Researcher: The binder covers a patch near the C-terminus of the NADP-dependent 3-hydroxy acid dehydrogenase YdfG, where a long loop lies beside helices bearing both hydrophobic and charged side chains.

The target sequence is: MNLTNNTILITGGAAGIGFALARALALRGNRVIICGRNQTALDSAQAQVPELVTRVCDLNDSASRRALVGWLHAAHPDLNVLVNNAGVQYRRQLAEPDALDGLELEVATNFTAPVLLTGALLPALQRHPSVIINVSSGLAFAPMADVPVYCATKAALHSYTLSLRHQLRHTSVRVVEMAPPIVDTGLGGGARSSGTASAPMMSADDFVADALAQLATGQDEVLVGLSAGSRKMGEALFARMNRA

The starting minibinder, 72 residues long, is: SPPILEMTPAQFMQHIQRIAGDGDADDDVLEYLRQLMEEYIKYAANVTARDARELRRQMDELTRRQRRARRQ

Co-folded model of the target and the binder:
């Protein structure tokens, strides 16, 4: 992928690895549009990186999503990169009474919204050379039992991404999966993790440096850090990591 | 179990040995564990250069033992 002179939409771009990507791509001479639900977080991101374009959008609300798409068509018709990065993660003990709090939000944010947004933008993206980047996780391949629904949503996104890439293979649209390892961003929806991750937490800056280097080489799967091993071993790694 | 980044080097190596098991780790598992060790060295607080050298030596030894045991 060419990392300069693009018009890029990053969902969930106001915080975490989304903001680190937005900042790094903006510094490389791209027009970067970030969207999210929280106007204050978007304003704070723009205060740090003044060239960012911001747009409030709840991707789980169909009217809000349609307004974003209409605005993109009018104001940014040269949009050629979509980064589906928005996500939430809920730590869960499935035997507990409130185990499924935020379930619908987690599934909608991590899987349904990327699929719906991609479908809405595909007609425009197909009119010129473009890239769709779906941010999954190493947990799509080798899950962590403490975040069972999150892992399921990332596995679903991985599977969807394989089919999307295949169906678009003869179009001007390239499809890339970006699989971060566990990255300490402080992000969480609803029930924040109070427990401890069992794997190291890579910095957002270290993640972005490696991810952009891999994107520049034209890989269809950008596997950062431990995600490469997770992708290769899959469920065998899950069994091994959870040995008593 | 403490978080990996809060483990001492000794606790971390015990954790790795538990995951590796008794001679049933293939080369993919061994490579994953080596990468996990390098991320621990890079990101964990209070890991000295001496600690890092010792962890790498112990990982080399674990790798040799696992490969030898697998051939038998």
């Amino acid at each position: 992928m060419n990392l300069t002179n693009n018009t890029i939409l990053i969902t969930g771009g106001a915080a975490g690895i989304g903001f680190a990507l937005a900042r790094a791509l903006a510094l490389r001479g791209n027009r970067v549009i970030i969207c999210g639900r929280n106007q204050t977080a978007l304003d704070s991101a723009q205060a740090q990186v003044p060239e960012l374009v911001t747009r409030v959008c709840d991707l789980n609300d169909s009217a809000s999503r349609r307004a974003l798409v209409g605005w993109l068509h009018a104001a940014h018709p040269d949009l050629n990169v979509l980064v589906n990065n928005a996500g939430v993660q809920y730590r869960r003990q499935l035997a507990e009474p409130d185990a499924l709090d935020g379930l619908e939000l987690e599934v909608a944010t991590n899987f349904t919204a990327p699929v719906l947004l991609t479908g809405a933008l595909l007609p425009a993206l197909q009119r010129h050379p473009s890239v769709i980047i779906n941010v999954s996780s190493g947990l799509a391949f080798a899950p962590m039992a403490d975040v069972p629904v999150y892992c399921a949503t990332k596995a679903a996104l991985h599977s969807y991404t394989l089919s999307l890439r295949h169906q678009l293979r003869h179009t001007s649209v390239r499809v890339v999966e970006m699989a971060p390892p566990i990255v300490d961003t402080g992000l969480g929806g609803g029930a924040r993790s109070s427990g401890t991750a069992s794997a190291p937490m890579m910095s957002a800056d270290d993640f972005v440096a490696d991810a952009l280097a891999q994107l520049a080489t034209g890989q269809d799967e950008v596997l950062v850090g431990l995600s490469a091993g997770s992708r290769k071993m899959g469920e065998a790694l899950f069994a091994r990591m959870n040995r008593a | 179990s403490p978080p990996i980044l809060e483990m001492t080097p000794a606790q971390f190596m015990q954790h790795i040995q538990r995951i590796a098991g008794d001679g049933d780790a293939d080369d993919d598992v061994l490579e994953y564990l080596r990468q996990l060790m390098e991320e621990y060295i890079k990101y964990a607080a209070n890991v000295t250069a001496r600690d890092a050298r010792e962890l790498r030596r112990q990982m080399d030894e674990l790798t040799r033992r696992q490969r030898r045991a697998r051939r038998q």

How do they meet?

Modeller: The binder's N-terminal loop follows the target's loop around Pro200. Its first helix meets the target's Arg240 and Met241, and its second lies across Leu226 and Met233. Residues numbered above 72 always belong to the target. All structures and binding changes here are computed predictions, unconfirmed by measurement.

Researcher: With the starting design as the current lead, what comes of Pro2 to Ile, Ile4 to Val, Val29 to Leu and Gln35 to Lys?

Modeller: The set is predicted to be harmless but no better, so it is not kept. Val4 preserves the contacts with the target's loop and adds a backbone hydrogen bond to Thr196, while Ile2 only grazes Ala197. In the second helix, Leu29 reaches Met233, but Lys35 loses glutamine's hydrogen bond to the Gly225 backbone. Gains and losses may cancel.

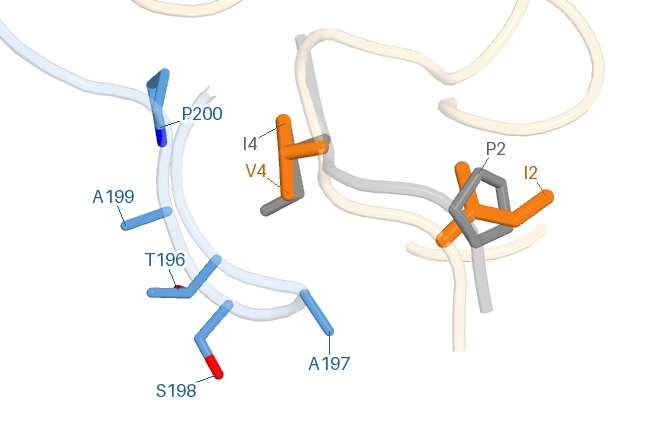
Ile4 to Val and Pro2 to Ile, with old side chains gray, new ones orange and target residues Thr196 through Pro200 blue. Only one of the repeated predictions is pictured each time, with dashes for its possible hydrogen bonds; only those that persist from model to model count as bonds in the text.

Researcher: And Val29 to Leu alone?

Modeller: It scores level with the current lead, which stays. The longer side chain still rests against the target's Arg240 and extends to Met233, while the binder's Ile4 loses touch with Ala199. An added hydrophobic contact need not bring a net gain.

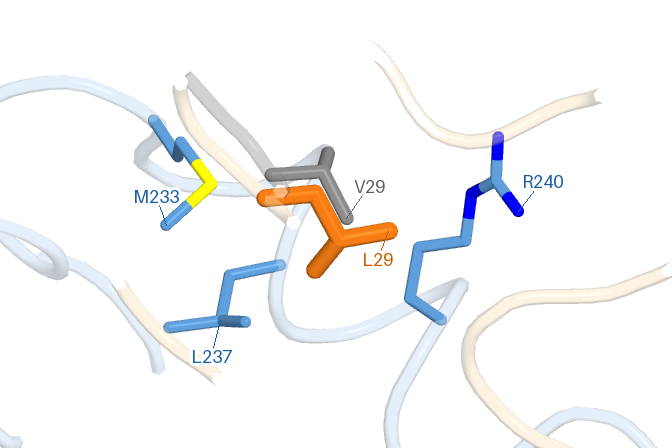
Val29 to Leu beside target Met233, Leu237 and Arg240.

Researcher: What about Leu5 to Tyr, Asp28 to Tyr, Leu36 to Pro and Glu39 to Asp?

Modeller: This variant is predicted to be severely damaging and is dropped. It cannot be placed reliably on the target, so any explanation is inference. Proline probably disrupts the second helix where Leu36 meets Pro200 and Leu226, and Tyr28 lacks the charge that pairs Asp28 with the target's Lys232.

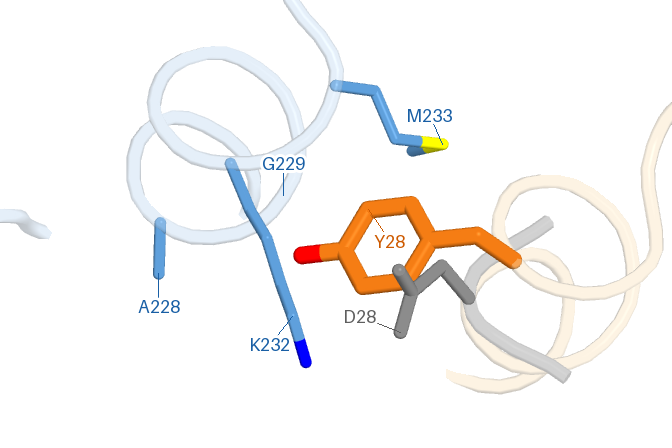
Asp28 to Tyr, with the variant laid onto the earlier design's pose, near target Lys232 and Met233.

Researcher: How do Pro3 to Ala, Arg18 to Glu, Tyr32 to Ile and Tyr43 to Phe fare?

Modeller: Predicted affinity falls sharply, and the current lead stands. No dependable binding arrangement emerges. Tyr32 normally spans the target's Leu226, Gly229, Met233 and Leu237, a surface isoleucine may be too small to cover. Phe43 also lacks the hydroxyl for a hydrogen bond to Asp206. The blame cannot be assigned to one swap.

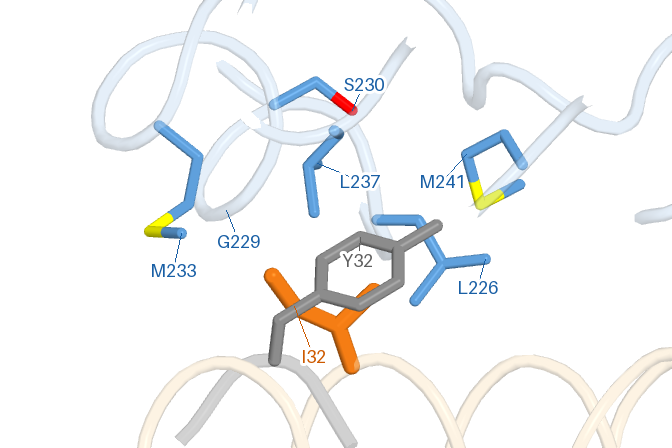
Tyr32 to Ile among target Leu226, Gly229, Met233 and Leu237.

Researcher: What does Leu36 to Phe do?

Modeller: It is predicted to be tolerated, without a gain, and is not adopted. The ring keeps the target's Leu226 and trades Pro200 for Met201, while the binder's Ile4 and Glu39 give up some loop contacts. The extra bulk seems to fit through rearrangement nearby.

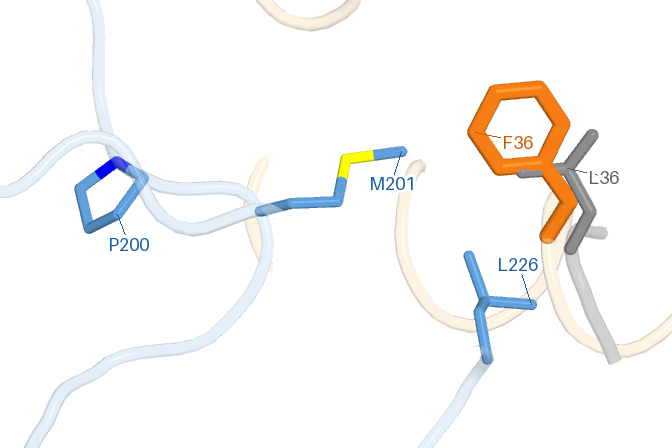
Leu36 to Phe with target Pro200, Met201 and Leu226.

Researcher: And Pro2 to Glu, Ala25 to Trp, Asp28 to Glu and Leu36 to Met?

Modeller: Together they score below the current lead and are set aside. Met36 adds contact with the target's Met241, but Glu28 loses the salt bridge to Lys232 despite keeping its charge, suggesting that length matters there. Trp25 finds no stable partner on the target, and Glu2 merely brushes Ala197.

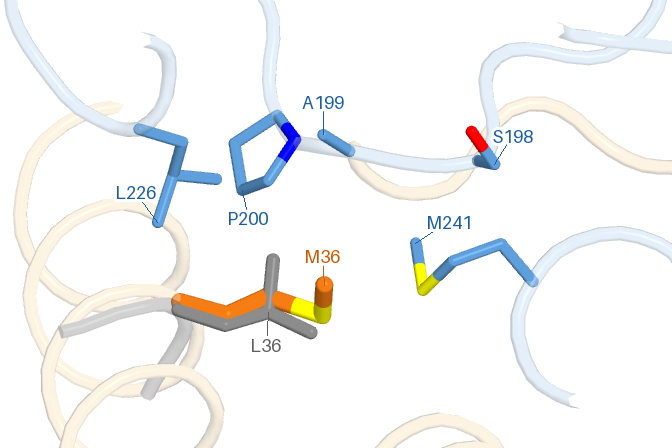
Leu36 to Met near target Pro200, Leu226 and Met241.

Researcher: What happens with Gln35 to His?

Modeller: That swap is predicted to be harmful, so the current lead is unchanged. Histidine lies against the target's Gly225 and Leu226 but lacks glutamine's hydrogen bond to the backbone. This loss may matter when nothing offsets it, since the earlier Lys35 variant loses the bond too yet holds level amid other swaps.

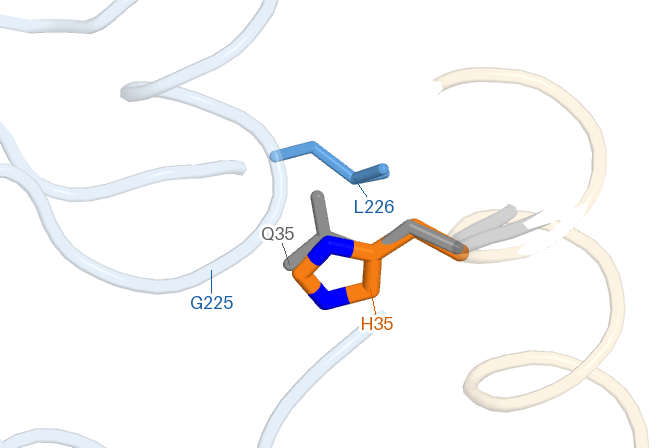
Gln35 to His beside target Gly225 and Leu226.

Researcher: And Leu36 to Met by itself?

Modeller: Predicted affinity rises, making this the current lead. Methionine touches the target's Pro200 and Leu226 just as leucine does. The gains appear elsewhere: the binder's Ile4 forms a backbone hydrogen bond with Thr196, and His15 bonds to the Ala197 backbone. A flexible, unbranched side chain may let the loops settle together. The earlier loss with Met36 therefore probably arises from its companion swaps.

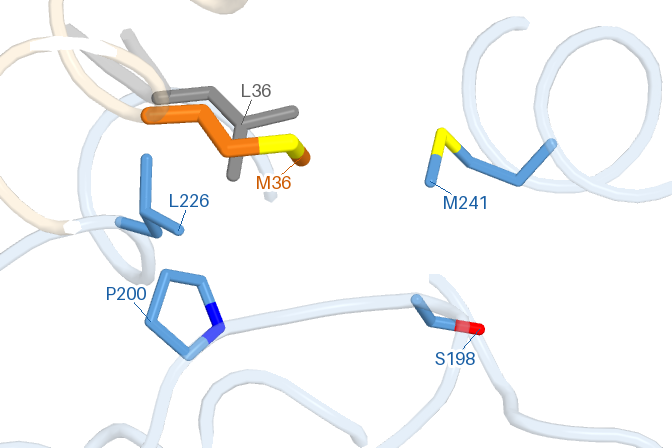
Leu36 to Met with target Ser198, Pro200, Leu226 and Met241.

Researcher: On that background, what about Leu5 to Asn and Arg18 to Gln?

Modeller: The pair scores about the same and is not carried forward. Asn5 bonds to the target's Met201 backbone, replacing Leu5's backbone bond with Ser194. In the first helix, Gln18 loses arginine's bond to the Arg243 backbone, and the newly gained Ile4 and His15 bonds disappear. These losses may offset the new bond.

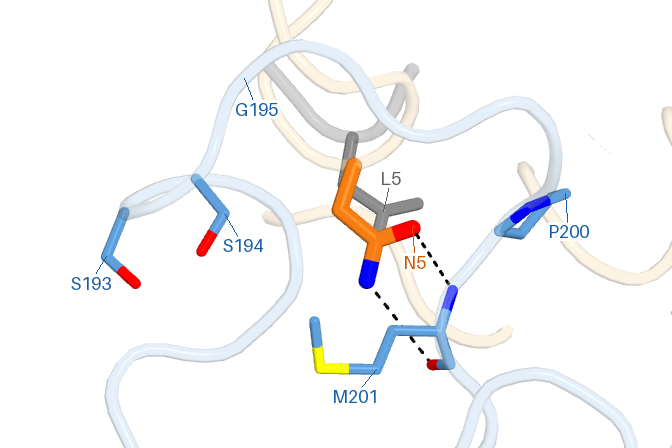
Leu5 to Asn near target Ser194, Pro200 and Met201.

Researcher: What of Pro3 to Tyr, Ile19 to Asp, Val29 to Gln and Tyr32 to Phe?

Modeller: They are predicted to be very harmful, and none is kept. The variant's placement is too uncertain to read contacts from. Asp19 and Gln29 put polar groups where hydrophobic side chains lie against the target's Arg240 and, for Ile19, Met241. That is a plausible cause, though the other swaps may contribute.

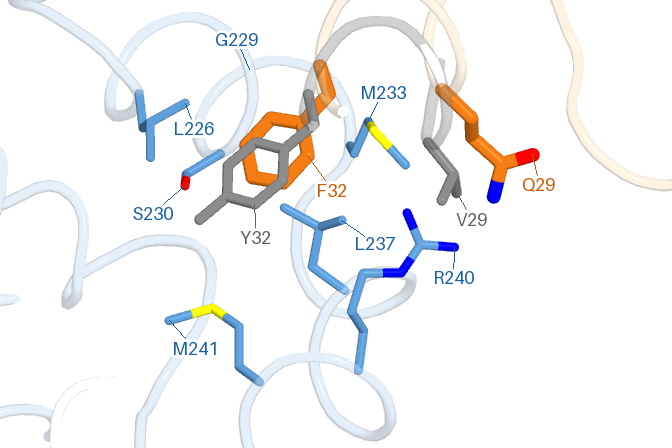
Tyr32 to Phe and Val29 to Gln near target Leu226, Met233, Leu237 and Arg240.

Researcher: How does Glu39 to Thr compare?

Modeller: It scores below the current lead, so Glu39 stays. Glutamate lies against both Pro200 and Leu226 of the target, whereas the shorter threonine reaches only Pro200. The binder's Tyr43 also loses its packing against Asp206. Glutamate's length seems useful here, and threonine is generally less suited to a helix.

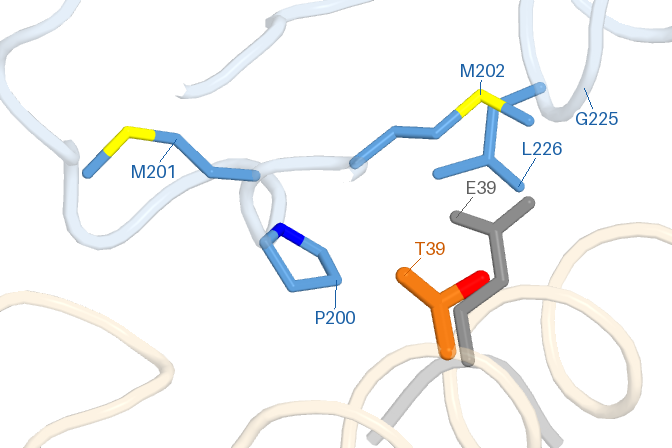
Glu39 to Thr beside target Pro200, Met202 and Leu226.

Researcher: Suppose Ile4 to Val comes with Leu5 to Asn?

Modeller: The combination is predicted to be advantageous and becomes the current lead. Val4 still covers the target's Ser198 through Pro200, with its backbone bond moving from Thr196 to Ala197. Asn5 bonds to the Met201 backbone, His15 shifts its bond to Ser198, and Tyr43 gains contact with Met201. Exposed loop backbone offers natural partners for a small amide like asparagine. Both swaps also occur in neutral variants, so the credit goes to the pair.

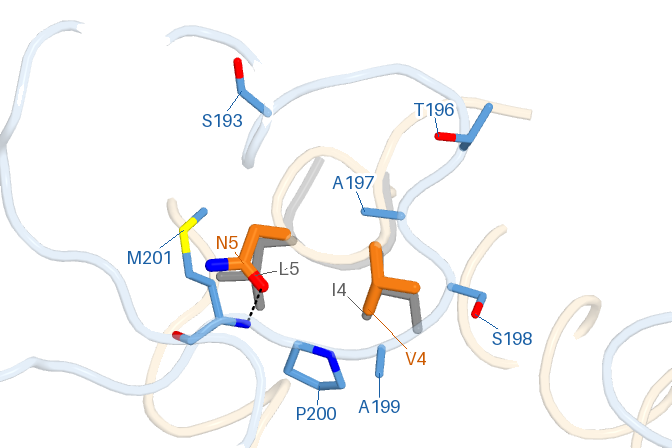
Ile4 to Val and Leu5 to Asn along target Thr196 through Met201.

Researcher: And Glu6 to Leu, Ala25 to His, Asp28 to Leu and Glu39 to Arg?

Modeller: Predicted affinity falls steeply, and the variant is discarded. It has no trustworthy docked structure. Leu28 cannot form the salt bridge to the target's Lys232, and Arg39 brings more bulk and an opposite charge to the spot by Pro200 and Leu226. These are likelier causes than the swaps at loop positions 6 and 25, which have little or no target contact.

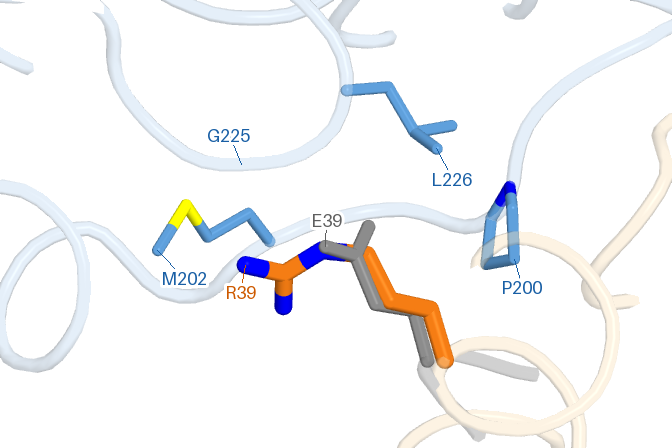
Glu39 to Arg near target Pro200, Met202, Gly225 and Leu226.

Researcher: What about Val29 to Leu with Gln35 to His?

Modeller: They are predicted to be tolerated but no better, leaving the current lead in place. Leu29 adds the target's Met233, His35 rests on Gly225 and Leu226 without glutamine's hydrogen bond, and Met36 reaches Met241. Extra hydrophobic contact may compensate for the missing bond.

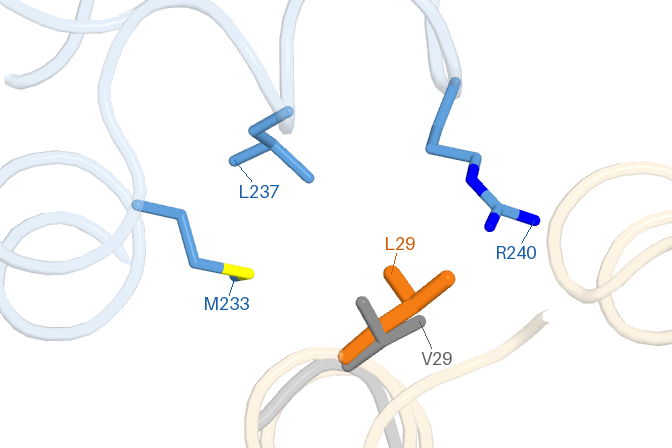
Val29 to Leu with target Met233, Leu237 and Arg240.

Researcher: And Pro3 to His with Ile19 to Glu?

Modeller: This variant scores far below the current lead and is dropped. His3 contacts the target's Pro200 and Met201 instead of Ser194 and Gly195. Glu19 keeps the backbone bond to Arg240 but loses Met241, and it forms a salt bridge with Arg243 while the binder's Asp24 loses its own. Hydrophobic contact seems to be sacrificed merely to relocate a charge pair, although His3 may share the blame.

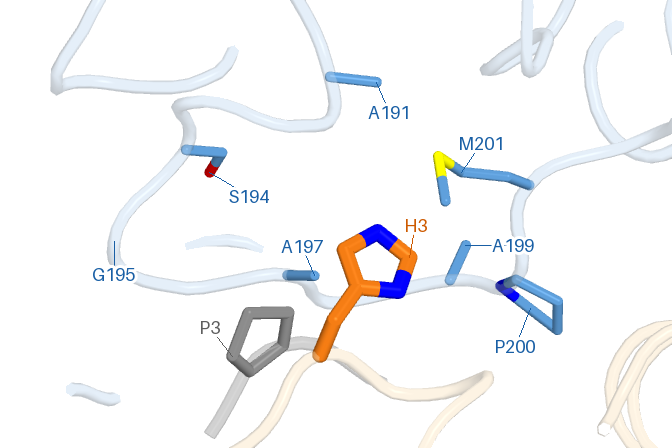
Pro3 to His near target Ser194, Gly195, Pro200 and Met201.

Researcher: What comes of Glu6 to Asp, Met7 to Phe, Val29 to Leu and Gln35 to His?

Modeller: The set is predicted to be helpful, and all four swaps enter the current lead. Leu29 and His35 make the same contacts as before, and the binder's Tyr32 and Met36 both gain the target's Met241. Because Leu29 with His35 is neutral, the swaps at loop positions 6 and 7 apparently tip the balance. Neither touches the target steadily, so the contacts do not explain how.

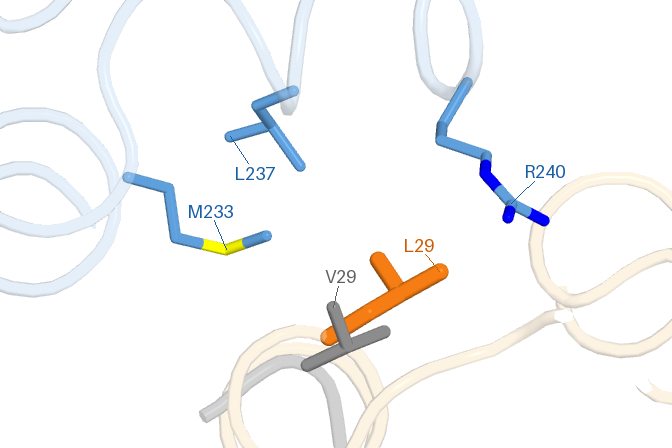
Val29 to Leu alongside target Met233, Leu237 and Arg240.

Researcher: How about Asn5 to Gln and His35 to Val?

Modeller: Predicted affinity falls, so neither is kept. Gln5 preserves asparagine's contacts, including the bond to the target's Met201 backbone. Val35 keeps Leu226 but loses Gly225. That makes the short, branched valine the likelier cause, though the swaps are not separated.

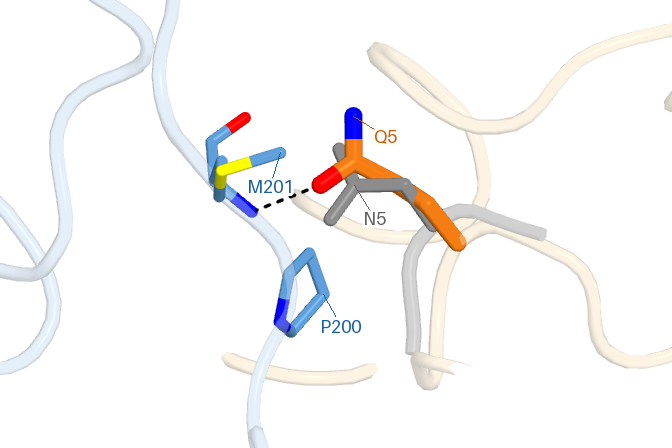
Asn5 to Gln beside target Pro200 and Met201.

Researcher: Which design is best overall?

Modeller: The current lead, which scores far above the start and has a confidently predicted interface. It carries Ile4 to Val, Leu5 to Asn, Glu6 to Asp, Met7 to Phe, Val29 to Leu, Gln35 to His and Leu36 to Met.

Its sequence is: SPPVNDFTPAQFMQHIQRIAGDGDADDDLLEYLRHMMEEYIKYAANVTARDARELRRQMDELTRRQRRARRQ

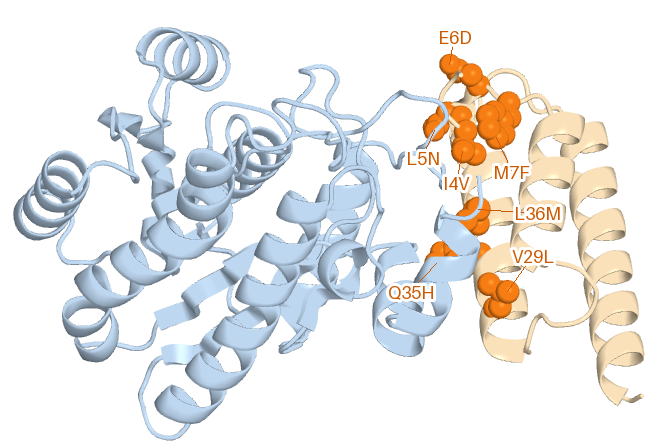
The whole final complex, with the target pale blue, the binder pale orange and side chains that differ from the start as orange spheres.

Researcher: What does this target want from a binder?

Modeller: Along the target's loop, the predictions favor close packing and hydrogen bonds to the backbone, supplied by the binder's compact Val4 and polar Asn5 and His15. Over Leu226, Met233 and Met241, they favor hydrophobic cover from Ile19, Leu29, aromatic Tyr32 and flexible Met36, whose benefit appears in isolation. Position 35 suits a side chain that reaches Gly225, either glutamine or, in the final combination, histidine, and Glu39 has the length to reach Leu226. Around that cover, the binder's acidic Asp24 and Asp28 pair with Arg240 and Lys232, while Lys42 and Tyr43 engage Asp206.

The predictions disfavor shortening Glu39 to threonine. With less certainty, because the swaps come in groups, they also argue against proline in the second helix, an acid at position 19, valine at 35, and replacing Asp28 or Tyr32.